Q: What are the two sequences?

A: The target is a dienelactone hydrolase domain-containing protein from the Terrabacteria group: MEASHVQAGPLNAYLARPVGGENLPAVIIIHEIFGLNDNIRDIARRFAREGYIALAVDLFSHGNKTLCMLRVTFDMIRNPLKSISMSDLDSSVKLLKEQPGVAPEQIGVIGFCMGGGYALAFAVHNQELRAASIFYGRTPGPLDSVKQACPVLGSYGEKDRYFSKQGRALQETMEKAGRPVDVKIYPNAGHSFFNDTRSSYNPEASADAWKRTLEWFRTYLPQKV

The starting design is an 80-residue minibinder: DDDDDDDDDDEEDFFREIFFEFLEYLLAQAQNSTDPKDVALYIKLYQLIEEFLSSDDFNEDTFFDFFDELLEILKDMSKR

Modelled complex:
Amino acid sequence: MEASHVQAGPLNAYLARPVGGENLPAVIIIHEIFGLNDNIRDIARRFAREGYIALAVDLFSHGNKTLCMLRVTFDMIRNPLKSISMSDLDSSVKLLKEQPGVAPEQIGVIGFCMGGGYALAFAVHNQELRAASIFYGRTPGPLDSVKQACPVLGSYGEKDRYFSKQGRALQETMEKAGRPVDVKIYPNAGHSFFNDTRSSYNPEASADAWKRTLEWFRTYLPQKV
Amino acid sequence: DDDDDDDDDDEEDFFREIFFEFLEYLLAQAQNSTDPKDVALYIKLYQLIEEFLSSDDFNEDTFFDFFDELLEILKDMSKR
Repeated sequence: MEASHVQAGPLNAYLARPVGGENLPAVIIIHEIFGLNDNIRDIARRFAREGYIALAVDLFSHGNKTLCMLRVTFDMIRNPLKSISMSDLDSSVKLLKEQPGVAPEQIGVIGFCMGGGYALAFAVHNQELRAASIFYGRTPGPLDSVKQACPVLGSYGEKDRYFSKQGRALQETMEKAGRPVDVKIYPNAGHSFFNDTRSSYNPEASADAWKRTLEWFRTYLPQKV
Repeated sequence: DDDDDDDDDDEEDFFREIFFEFLEYLLAQAQNSTDPKDVALYIKLYQLIEEFLSSDDFNEDTFFDFFDELLEILKDMSKR
């Protein structure tokens, strides 16, 4: 596999991919409040080993990092659909479409915590996305906007009561609209259960959620065209 | 009834945890920065967040009011 630091429009990013290949699906990876770190770069490499062109973006790329982090976090809480992060992520899709060997119609998004909220908002915003995998993310308001999203897989912890409630609302709304959605709430798991660098890490829930994510992306981002 | 009260407590606890982590980040940045303007910014942010977390008025409305105030302060400082 190959890995490098790249620029996706205004965003600093980490690109990991198979050496060579044709008609490769691609995935955008959106970090937690901690930014683009070794944990997120490792997830990009995990996708590359599975045959994806993986782009881990740094939403904190505008100006002073601390100020940007606060603005990005505030936008997530208030209204991510109106955030500059939406146009930033559109530039990430453009970068992925230019990658050698990419299947330009087979682009998905995955995100964690804050990045889970942004991944879902982006799936509402950008109609070119084919699949989303959301980890313990805030569901954007208005709730009805999620009816526009591509197929969504949601992974939440039962102990994470605020966010698991968000996940149940997401599933109910998309199901009523006839949109593909699958939300799983893991018993004994809390917030950030997928982050294996933190005490919140739940290995059983993480292994299952990873497997379900790969199955979801295999279904909706097939390598055939 | 009790479910409604639990929902408010869950959100409050979550946002408190986020801010505690942000306080640790700001302390580390202040200790490791050599630029006086950045150090002053990190200390200012630390103090504002710590004061807010210590407040008895921690709820959804004050949470959004605090974010608005914080963003205005940072916007003014970024013009320097």

Q: Where does the binder sit?

A: Its first helix runs from the target's R161, Y162, F163 and K165 to M69 and L70. Its second touches target T66, and its third lies along the target's helical L67, L70, R71, F74, I77 and R78. All structures and outcomes here come from computation, with none measured by experiment.

Q: What does D68E do in the binder's third helix?

A: It makes the modelled interaction stronger and becomes the running best. Glutamate keeps the contact with target F74 but gives up aspartate's salt bridge to R78, which now packs against binder F64. That rearrangement may outweigh the lost charge pair.

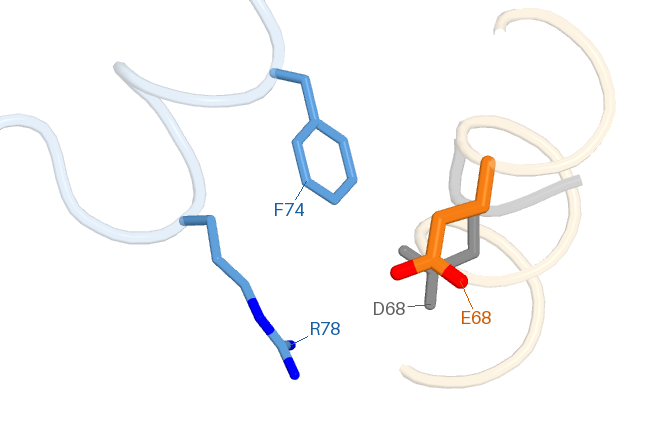
D68E beside target F74 and R78, with the old side chain gray, the new one orange and target residues blue. The close-ups each come from a single predicted structure, whose polar contacts are dashed; the text goes by what most predictions agree on, which may be fewer bonds.

Q: What about F63M, F64Y and E68L together?

A: The modelled interaction gets much weaker, so the running best stays. Binder M63 loses the contact with target I77, Y64 keeps F74 and I77 but loses R78, and L68 still touches F74. Thinner packing may be the cost, though no single replacement can be blamed.

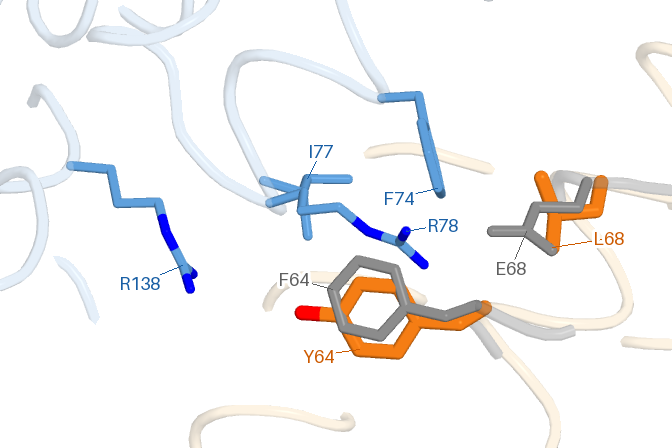
F64Y and E68L with target F74, I77 and R78.

Q: And E68L paired with F67Y?

A: The modelled interaction is again far weaker, and the pair is dropped. Binder F67 packs against target L70, T73 and F74, but the variant has no reliably predicted placement. A hydroxyl may suit that largely nonpolar patch poorly, although E68L is common to both setbacks.

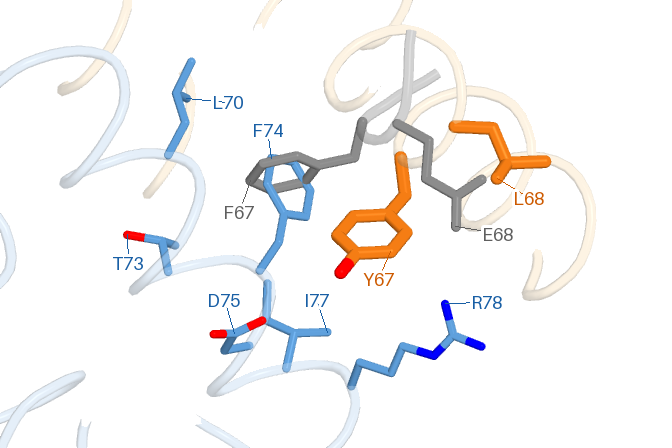
F67Y and E68L near target L70, T73, F74 and R78.

Q: The next step makes D9E, L26F and A28Q in the first helix. What happens?

A: The modelled interaction strengthens, and all three carry forward. None of the original residues holds a steady contact, whereas binder F26 reaches target T66 and Q28 grazes F34; E9 stays clear. Binder E17, E21 and F22 also gain contacts with target H191, R198 and I33, respectively. This wider footprint plausibly offsets lost packing on target Y162 and F74.

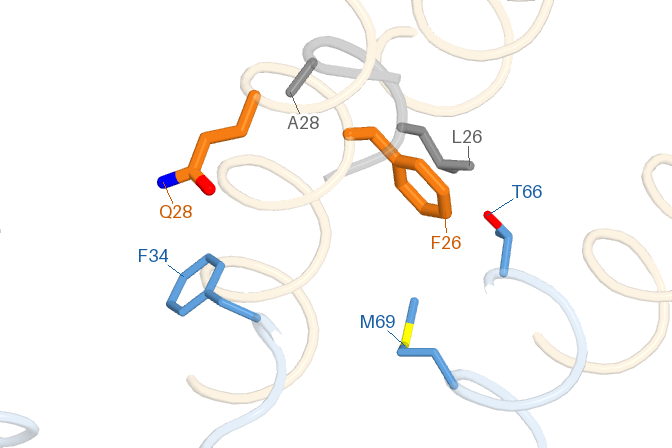
L26F and A28Q with target F34, T66 and M69.

Q: How do E11Q, F14T and E68T fare?

A: They weaken the modelled interaction sharply and are discarded. Binder E11 and E68 only brush the target, but F14 packs against I77, R138, Y162 and F163. Small, polar threonine probably cannot fill that space, although the variant's placement is too uncertain to show it.

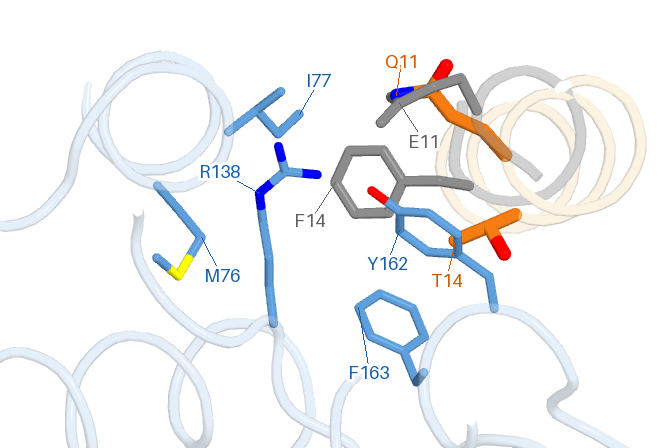
F14T and E11Q near target I77, R138, Y162 and F163.

Q: What does E24M do alone?

A: The modelled interaction gets weaker, so glutamate stays. Both side chains pack on target F34, but only glutamate forms a salt bridge with R198. The charge therefore seems to matter here.

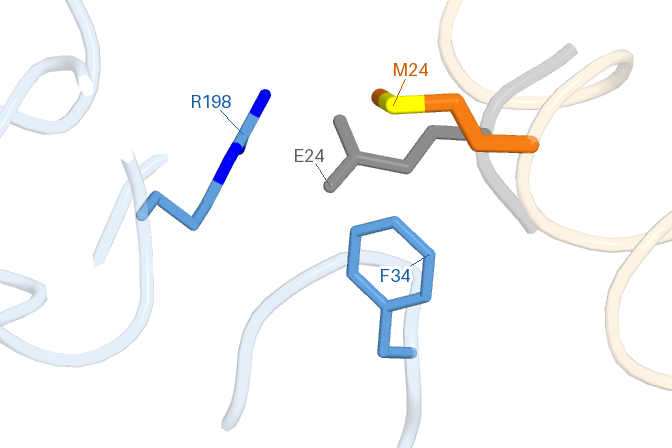
E24M with target F34 and R198.

Q: What follows from F14M with I49T?

A: A stronger modelled interaction, and a new running best. Binder M14 keeps target R138, Y162 and F163 while letting go of I77, so an aromatic ring appears dispensable. Position 49, in the second helix, has no steady contact either way. Packing on target T66 passes from binder F26 to Y42, but the contacts don't clearly explain the gain.

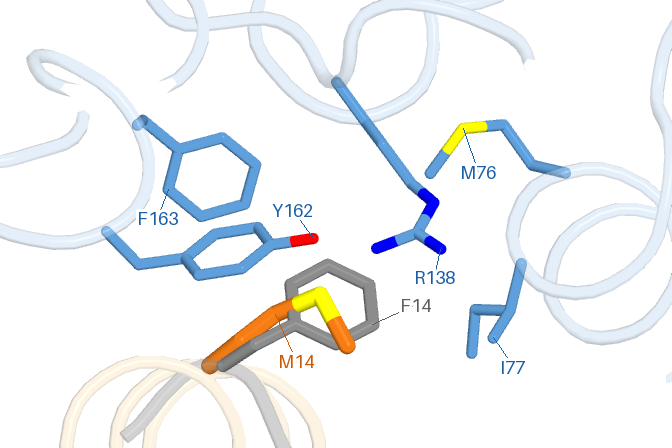
F14M among target I77, R138, Y162 and F163.

Q: What about D7E, Y25D and K75Y?

A: The modelled interaction weakens greatly, and none is kept. In the running best, binder D7 pairs with target K165, and K75 touches L67 near the like-charged R71. Binder Y25 covers target F34, T66 and M69 and hydrogen-bonds to T66. The variant cannot be placed with confidence, but trading that ring for a short, charged side chain is a likely cause.

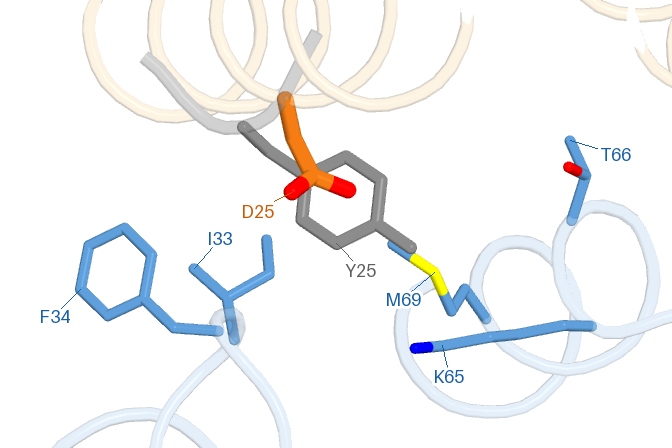
Y25D near target F34, T66 and M69.

Q: And D10V, E17H and Y42Q?

A: This set leaves the modelled interaction much weaker, and the running best holds. Binder V10 packs on target R161 and Y162 but cannot make aspartate's salt bridges to R161 and K165. Binder H17 still touches target H191, while Q42 keeps the hydrogen bond to T66 without tyrosine's packing. The lost charge pairs may matter most, though contacts with target I77 and R138 shift too.

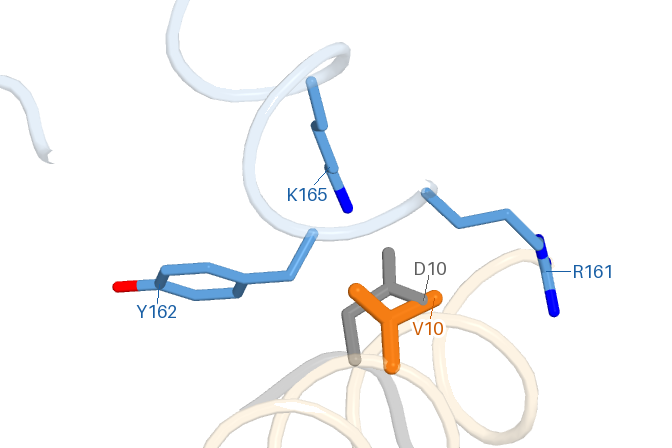
D10V with target R161, Y162 and K165.

Q: What comes of E21Q with Y25F?

A: The modelled interaction is essentially unchanged, and neither is adopted in this step. Binder Q21 escapes the like charge of target E32 and adds F34 packing, but forfeits a salt bridge to R198. Binder F25 trades the hydrogen bond to target T66 for contact with K65. Gains and losses may cancel.

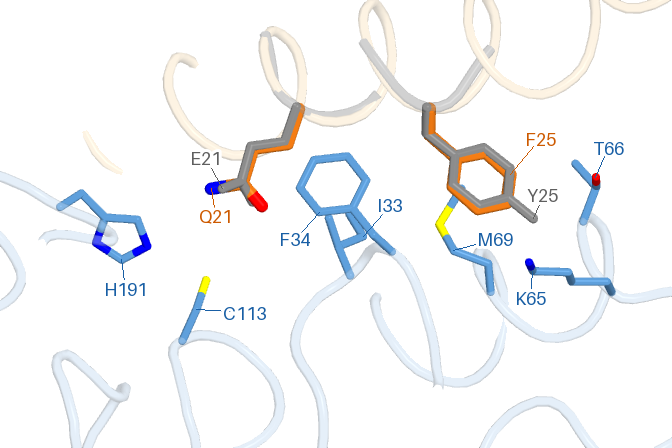
Y25F and E21Q with target I33, F34, K65, T66 and M69.

Q: What does Q29L do in the first helix?

A: It makes the modelled interaction far weaker, so glutamine remains. Either residue only skims target T66, and that contact cannot explain such a drop. Farther off, binder M14 loses target R138 and I18 loses I77 while other contacts form, suggesting that the helix shifts.

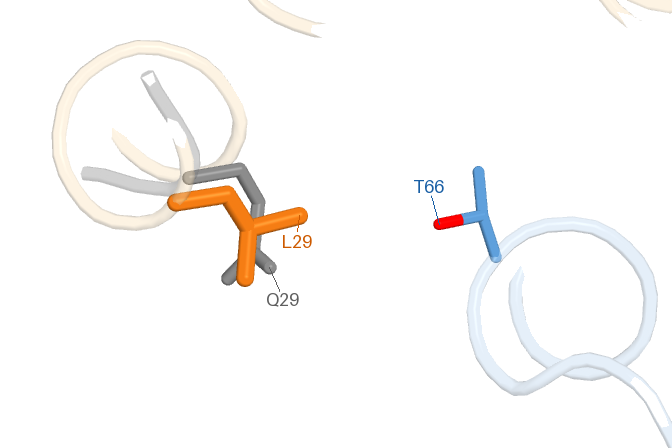
Q29L beside target T66.

Q: How about E17F with L71I?

A: The modelled interaction gets stronger, and both join the running best. Binder E17 sits near the like-charged target D160; phenylalanine removes that repulsion, keeps H191 and adds C113 and F163. Binder I71 retains target L70 and adds L67. Either could contribute, since both bring nonpolar surface to nonpolar partners.

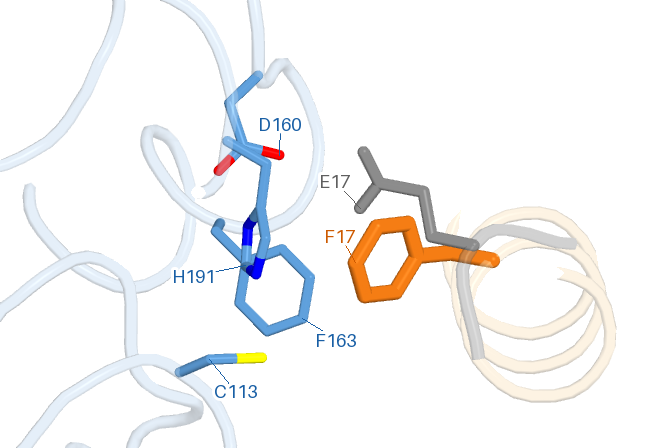
E17F with target C113, D160, F163 and H191.

Q: What happens with M14Q, E24Q and E68V?

A: They give a weaker modelled interaction and are set aside. Binder Q14 keeps its packing and adds hydrogen bonds to target R138 and Y162, while position 68 has no steady contact before or after. Binder Q24 reduces the salt bridge with target R198 to a hydrogen bond. That echoes E24M, although this step doesn't isolate it.

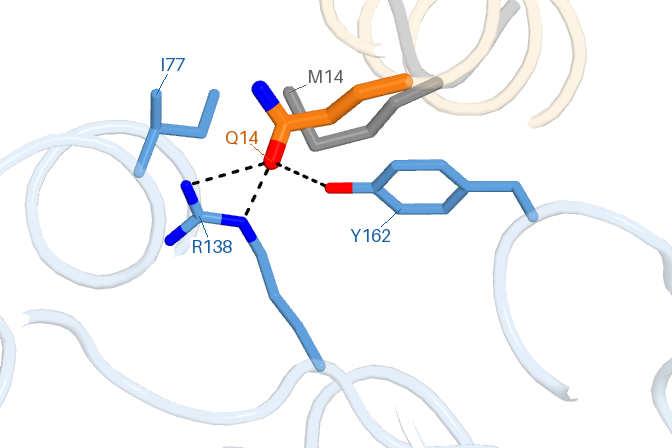
M14Q with target I77, R138 and Y162.

Q: And L70F in the binder's third helix?

A: The modelled interaction weakens, so leucine is retained. The ring keeps target L70 and adds T66, but binder Y25, F64 and F67 lose packing on target T66, I77 and T73, respectively. Despite some new contacts elsewhere, the extra bulk seems to unsettle its neighbours.

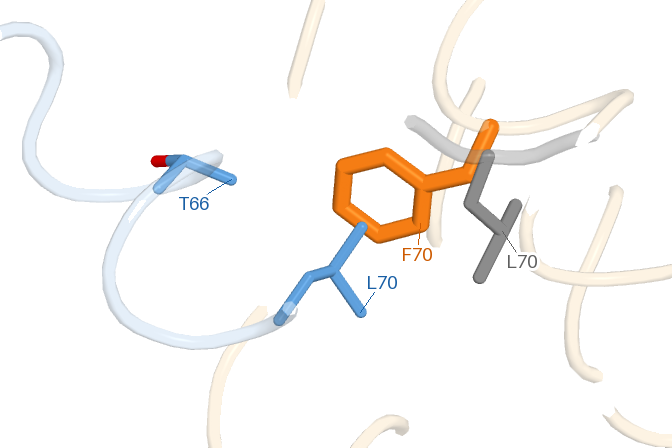
Binder L70F against target T66 and L70.

Q: What do Y25F, F64L and F67I do together?

A: They strengthen the modelled interaction and form the new running best. Binder F25 again swaps its hydrogen bond for packing on target K65. Binder L64 keeps target F74, I77 and R78, while I67 holds T73 and F74 and exchanges I77 for L70. Smaller side chains may fit this helical face better, though the credit cannot be divided. Along the first helix, binder M14 trades target R138 for F163, and F17 loses C113 and F163.

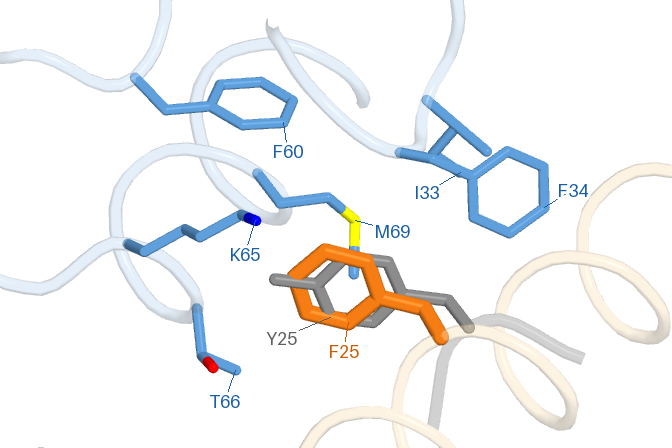
Y25F with target F34, K65, T66 and M69.

Q: What about D3R, Q28L and I71V?

A: The modelled interaction stays about level, and so the running best is kept. Binder position 3, in a loop, makes no steady contact either way. Binder L28 still touches target F34, and V71 still touches L67 and L70, which fits the lack of change.

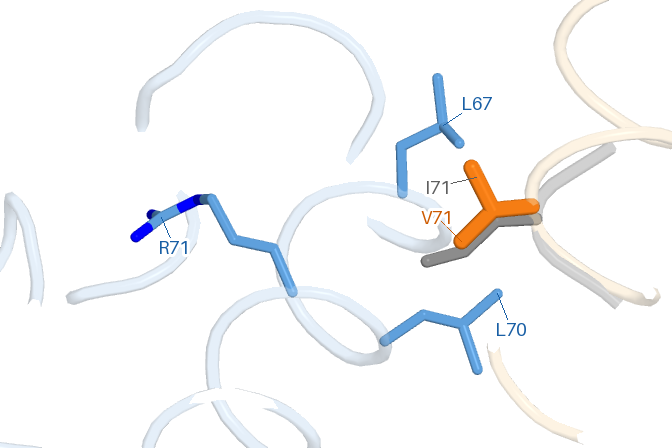
I71V near target L67, L70 and R71.

Q: Which design is best overall?

A: The one reached with Y25F, F64L and F67I. Its interface is confidently predicted, and its modelled interaction is far stronger than at the start: DDDDDDDDEDEEDMFRFIFFEFLEFFLQQAQNSTDPKDVALYIKLYQLTEEFLSSDDFNEDTFLDFIEELIEILKDMSKR

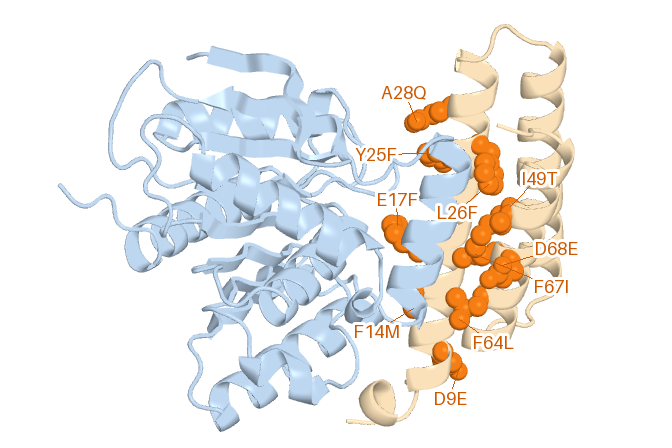
The final complex, with the target pale blue, the binder pale orange and side chains that differ from the start as orange spheres.

Q: What does this target want from a binder?

A: The predictions favor a long nonpolar surface supported by acidic residues. In the binder's first helix, that means methionine at 14 against target Y162 and F163, phenylalanine at 17 by H191, and rings at 22, 25 and 26 over the patch formed by I33, F34, T66 and M69. Binder Y42 adds a hydrogen bond to target T66. In the third helix, they favor F63 and aliphatic side chains at 64, 67, 70 and 71, covering target L67, L70, T73, F74 and I77.

The favored acids are binder D7 and D10, facing target K165 and R161, and E24, facing R198. Glutamate is preferred to aspartate at binder 68.

The clearest things to avoid, each tested alone, are uncharged methionine at binder 24, leucine at 29 and phenylalanine at 70. Small polar or charged residues at 14 and 25, and the loss of the acid at 10 or 68, also look unfavorable, though that evidence comes only from combined replacements.